Side-chain swaps in a minibinder against YcfA

The target was YcfA: MKLPRDLSGQDLVKALKIIGYEVSHQTGSHIRLTTQEKGEHHITIPAHNPLKVGTLNAILKNVANHLKLDREELINLLFD

The starting design was a 91-residue minibinder: EKYYNRIVKLLRKPNESFLERVEVSSLKEAKELAKRLRKEAEKIYGKPDKGESKRRKRYGDKLVYIRALISKSSKKRKAVVLANLKLLKNQ

A model of the two together, with the target as the first chain:
Amino acid sequence: MKLPRDLSGQDLVKALKIIGYEVSHQTGSHIRLTTQEKGEHHITIPAHNPLKVGTLNAILKNVANHLKLDREELINLLFD
Amino acid sequence: EKYYNRIVKLLRKPNESFLERVEVSSLKEAKELAKRLRKEAEKIYGKPDKGESKRRKRYGDKLVYIRALISKSSKKRKAVVLANLKLLKNQ
Repeated sequence: MKLPRDLSGQDLVKALKIIGYEVSHQTGSHIRLTTQEKGEHHITIPAHNPLKVGTLNAILKNVANHLKLDREELINLLFD
Repeated sequence: EKYYNRIVKLLRKPNESFLERVEVSSLKEAKELAKRLRKEAEKIYGKPDKGESKRRKRYGDKLVYIRALISKSSKKRKAVVLANLKLLKNQ
């Protein structure tokens, strides 16, 4: 499955909540998510629309590494 | 069969989320495993809420995702089943 285009930070937050991340802190410019799935892990997502491609890819790589998934597996899990 | 039994055991645990990734020998086998697991989830939880996709279904406070796919890592293709249960919050 291909990565959706023009995702906002809030779109990504919504997808990550489906797989067990929860918002733990939010400012006007950034949203911090925390999960306990496979151990505690924290990520920060800019509240931008759309997210820059490099930022999105870095966040996805970080999440995939934590969950022990390939990037393609994570994309299917989040956006299928 | 031990992957099926392991995931079914997780589906039957009350109030626990999980994410399971299992590798199987072929896409055909992965699809059959995913199909069996989806049927078993419906037996355990009853009919899903309306509007769900084949792969992602809601059963009250549980959101269940079960997908067979080919995962391309490096030089290998792997047939994989992903199974995820998220407890929907509510208080």

The site was largely helical and rich in acids, including target E37, D70, E72, E73 and D80, alongside nonpolar I18, I19, L67, L69 and L77. The binder met it mainly through its strands. Every structure and binding outcome here was predicted by modelling, and none was measured.

The first trial introduced N84H, and the binder was predicted to bind more readily. On binder strand 5, asparagine had touched only target L77, whereas histidine also reached I19. The ring probably covered this nonpolar patch better, although binder K86 lost its salt bridge to target E22. The swap was kept.

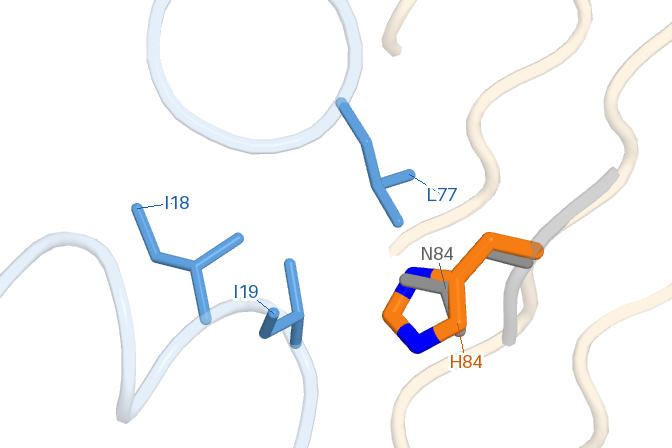
N84H beside target I18, I19 and L77, with the old side chain gray, the new one orange and target residues blue. Each close-up shows one of several predicted models, with close polar atoms joined by dashes; some don't hold up in repeat predictions, and the text doesn't count them.

With I70L added, the complex was expected to be less stable. Either side chain on strand 4 only grazed target E72, but binder Y65 lost hydrogen bonds to target N76 and D80, and binder R67 its salt bridge to D80. The cost seemed indirect, and the swap was dropped.

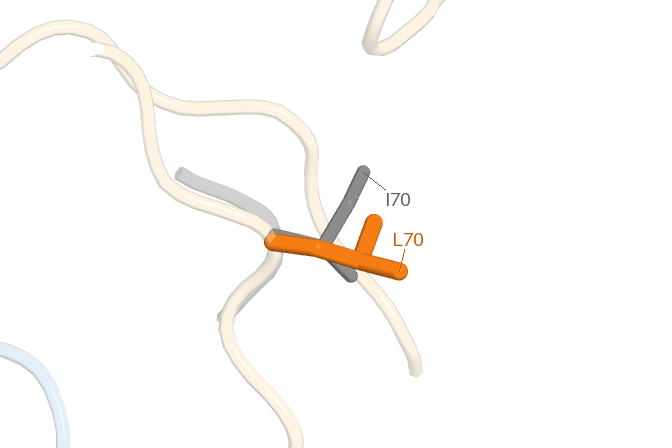
I70L, with no target residue near enough to draw.

On the next prediction, R67H/K72T/H84I made binding much weaker. On strand 4, histidine lost the arginine's bonds to target N76 and D80, while binder I84 kept target L77 but let go of I19. New hydrogen bonds from binder T72 to target E72 apparently could not compensate. The set was discarded.

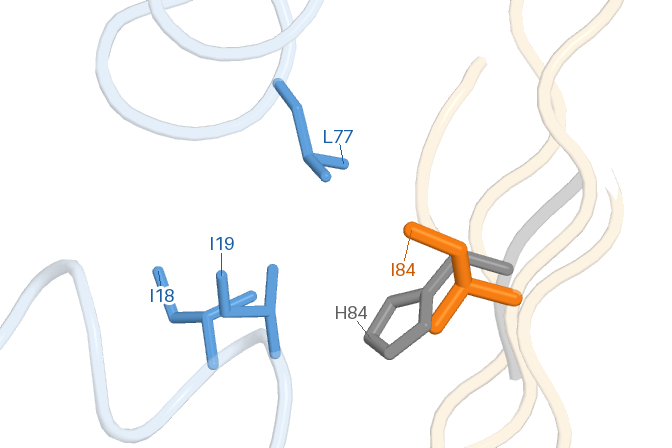
H84I beside target I18, I19 and L77.

The L63V/S74F/K78E variant's computed affinity was lower than that of the running best. Binder V63 and F74 made no lasting target contact. Reversing the charge at 78, on strand 5, removed a salt bridge to target D70, a plausible cause that was not tested alone.

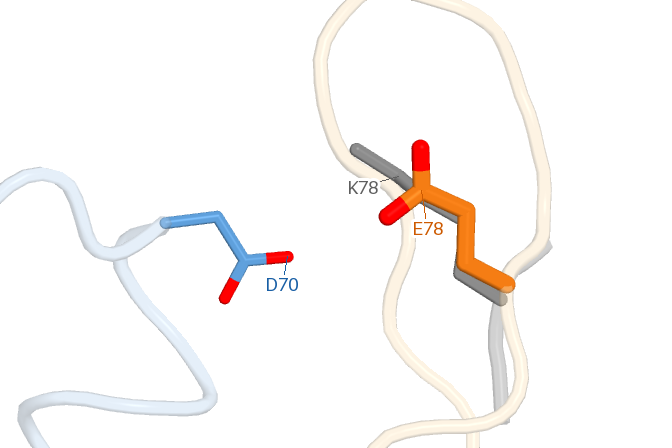
K78E beside target D70.

R56V/S71K/H84Y in the binder greatly weakened predicted binding, and no reliable complex emerged. Previously, R56 on strand 3 had hydrogen-bonded to the backbone of target L77, and S71 on strand 4 to target D70 and E73. Valine's side chain cannot make such bonds, and lysine and tyrosine added bulk, but the blame could not be divided.

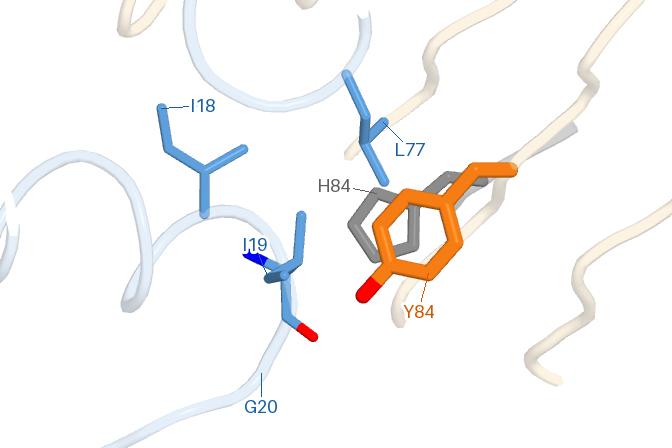
H84Y beside target I18, I19, G20 and L77.

For modelled binding, L19M/S73M/L82F was very harmful. On strand 1, methionine kept the leucine's contacts with target E37 and L67 but lost K38 and L77. Binder M73 and F82 both reached target L69, while binder R21 lost it, suggesting that the larger side chains disturbed the existing fit.

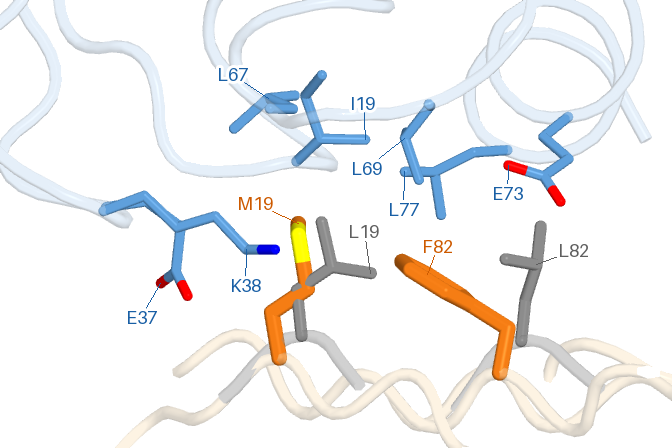
L19M and L82F among target I19, E37, K38, L67, L69, E73 and L77.

Given L69R/I70R/S73A, the binder was predicted to bind less readily. Binder R69, on strand 4, traded contact with target E73 for a salt bridge to E72, while binder R70 and A73 held nothing steadily. The bridge perhaps failed to repay contacts lost by binder L19, R21 and R67. The running best still carried only N84H.

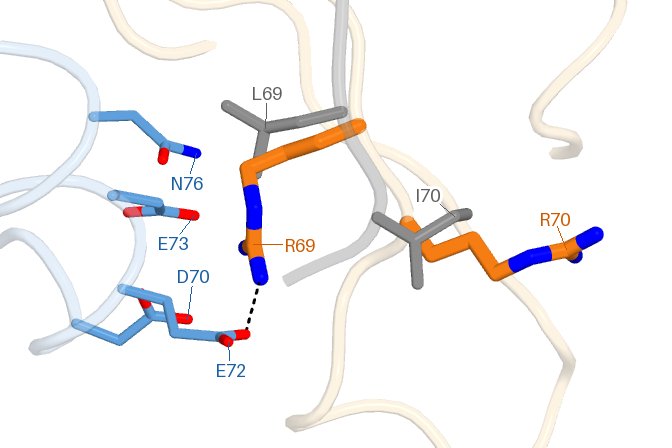
L69R and I70R near target D70, E72, E73 and N76.

Once the binder acquired R55H/L69M/L82I, the modelled complex was more stable. Binder H55, in a loop, replaced a salt bridge to target D80 with close contact and a backbone hydrogen bond. Binder S53 also engaged D80, though binder Y65 lost hydrogen bonds. Binder M69 lay against both target E72 and E73, and binder I82 stayed on E73. A closer fit along these acids may have helped, but no swap was isolated. All three were carried forward.

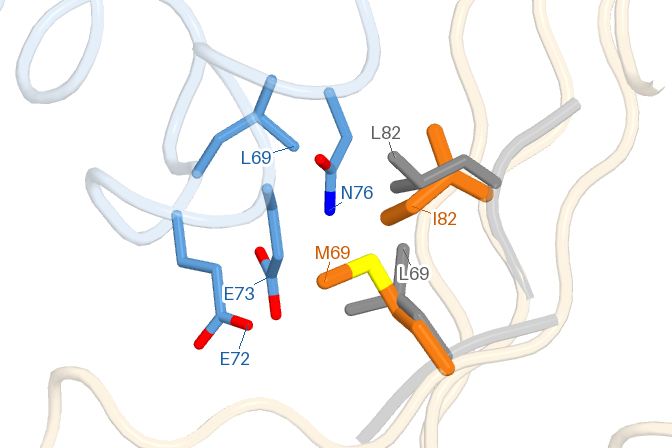
L69M and L82I beside target L69, E72, E73 and N76.

M69R/S73D, on its prediction, made binding weaker. Arginine again formed a salt bridge to target E72, but the new loop aspartate sat close to target D70, and binder S71 and V80 no longer rested against target E73. Repulsion between the aspartates and looser packing were both plausible causes.

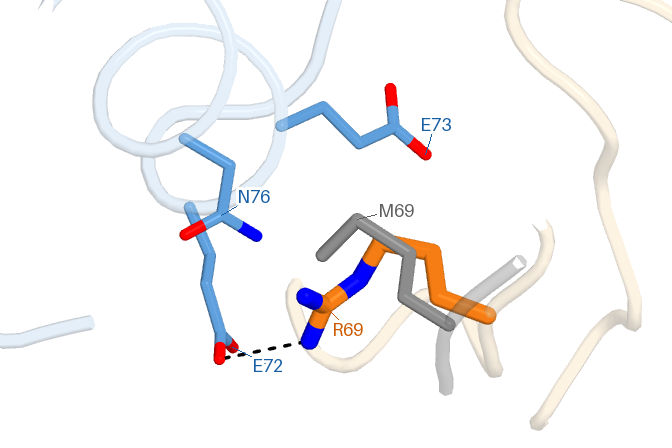
M69R beside target E72, E73 and N76.

The R21E/R56V/I82R variant's predicted affinity was far below that of the running best, with no dependable binding arrangement. Binder R21, on strand 1, had paired with target D70 and E73, which a glutamate would probably repel. The set also removed R56 and put a long, charged side chain at a packing position, so any of the three could have contributed.

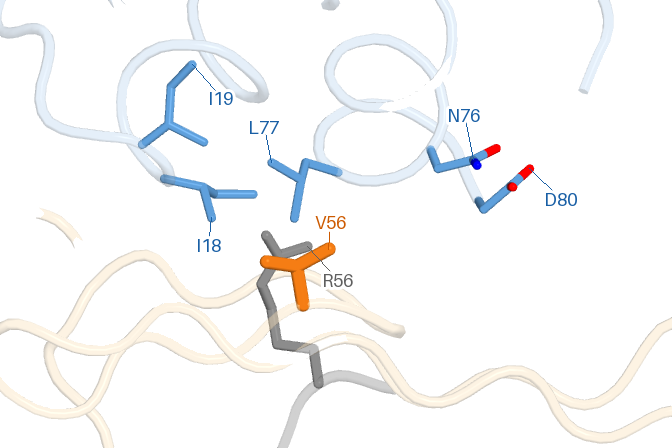
R56V near target I18, I19, N76, L77 and D80.

R56D alone greatly weakened modelled binding. Arginine had lain against target I18 and hydrogen-bonded to the L77 backbone, whereas aspartate made no lasting contact. Binder S53 and Y65 also lost contacts with target D80. A short acid presumably could neither span the gap nor donate the bond, and may have repelled D80.

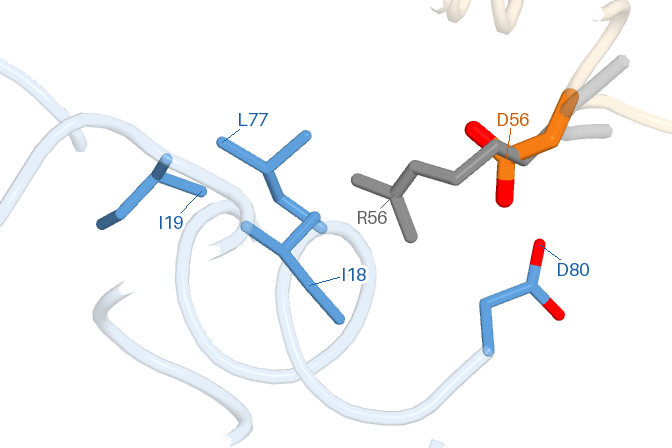
R56D near target I18, I19, L77 and D80.

For predicted binding, R56E/H84M was very harmful. Methionine preserved the histidine's contacts with target I19 and L77, but glutamate lost the arginine's contacts and merely brushed target D80. Binder S17 and S53 lost hydrogen bonds too. Given R56D, the acid was the likelier culprit.

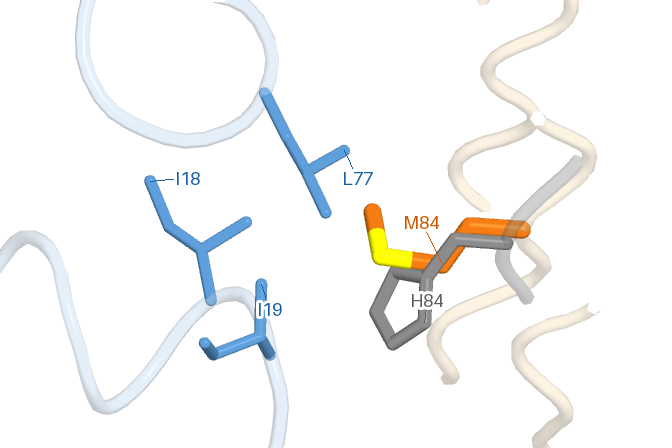
H84M beside target I18, I19 and L77.

Carrying H84K, the binder was expected to bind less readily. Lysine still touched target I19 and L77, and even added a hydrogen bond to the I19 backbone and a salt bridge to target E37. These local contacts did not explain the result, though binder S53 losing its hold on target D80 may have mattered.

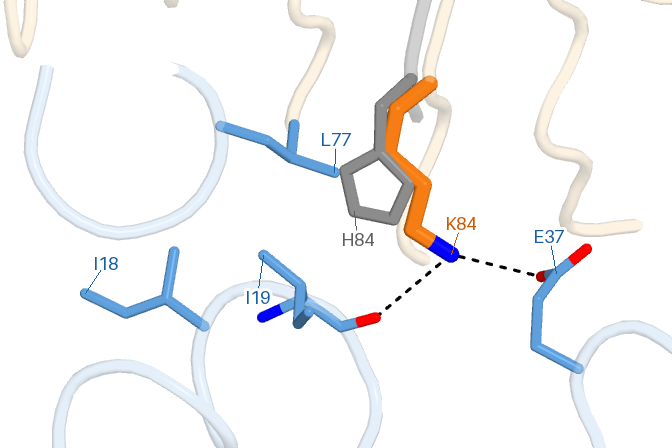
H84K beside target I18, I19, E37 and L77.

With R56K/K86F, the computed complex was less stable. Binder K56 kept the positive charge but lost target I18 and the bond to L77, suggesting that arginine's reach and hydrogen bonding mattered too. On strand 5, F86 lay against target K17, I18 and G20 but gave up a hydrogen bond to the K17 backbone.

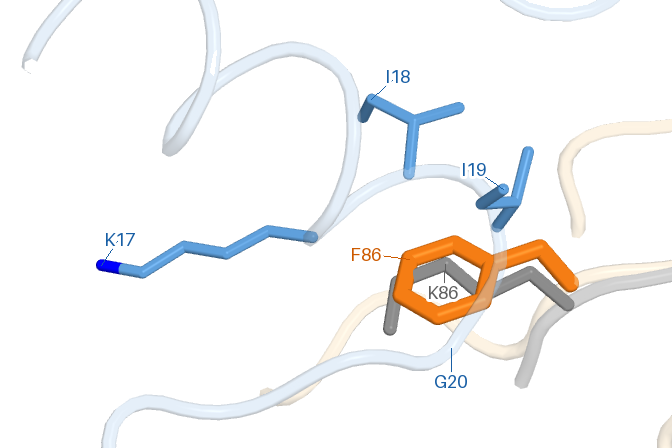
K86F beside target K17, I18, I19 and G20.

As modelled, R56I/M69K/S71K made binding much weaker and left no trustworthy complex to inspect. The swaps replaced residues that had held target I18, L77, D70, E72 and E73. Two lysines at positions facing the acids evidently did not make up for what was removed.

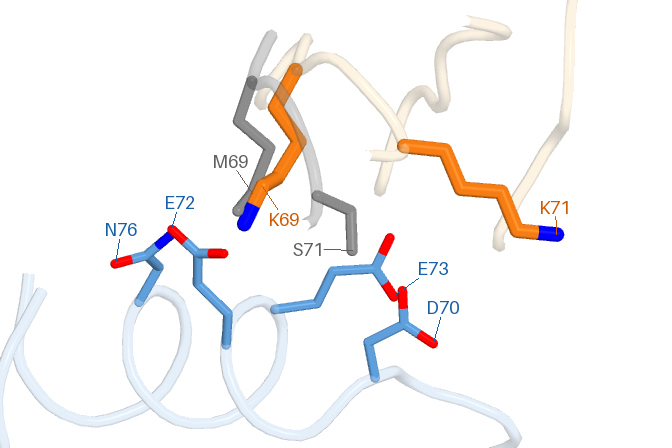
M69K and S71K near target D70, E72, E73 and N76.

The G51I/K78R variant's predicted affinity was higher than that of the running best, and both swaps were kept. Neither position, on strands 2 and 5, touched the target steadily just before or after, so contacts did not explain the gain. Isoleucine generally suits strands better than glycine and may have steadied the fold.

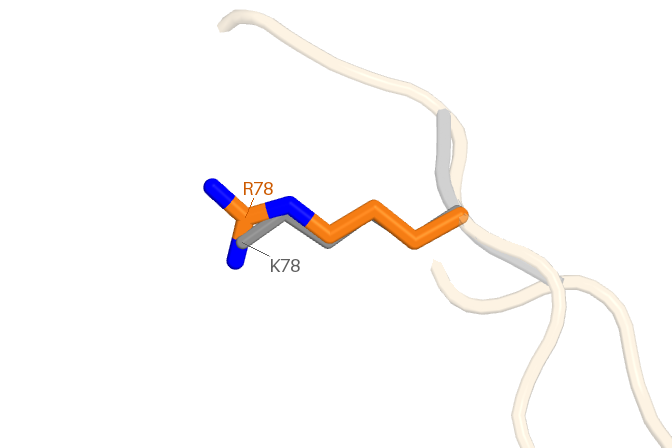
K78R, with no target residue near enough to draw.

The overall best, predicted to bind far better than the start, carried G51I/R55H/L69M/K78R/L82I/N84H: EKYYNRIVKLLRKPNESFLERVEVSSLKEAKELAKRLRKEAEKIYGKPDKIESKHRKRYGDKLVYIRAMISKSSKKRRAVVIAHLKLLKNQ

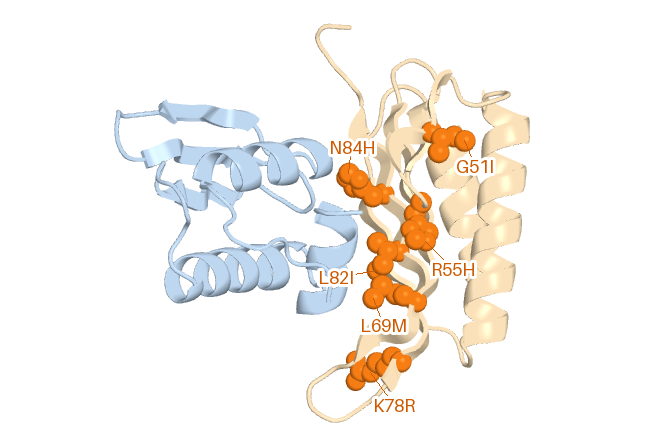
The final complex, with the target pale blue, the binder pale orange and side chains changed from the start as orange spheres.

The predictions favored arginine at binder position 56, reaching target I18 and the L77 backbone. Every variant without it fared worse, although only R56D was tested alone. At binder 84, histidine against target I19 and L77 beat both asparagine and lysine. The best design met target D70, E72 and E73 with a mix of charged R21, hydrogen-bonding S71 and nonpolar M69 and I82. It surrounded target D80 with binder S53, H55, Y65 and R67, and kept binder L19 against target E37, K38 and L67. Support for these other positions came only from contacts or combined swaps.

The predictions disfavored sets that put acids at binder 21, 56, 73 or 78, positive charges at 69 or 71, or phenylalanine or arginine at 82. Although the site was acidic, an extra salt bridge did not ensure better predicted binding, and keeping the existing packing and hydrogen bonds appeared to matter at least as much.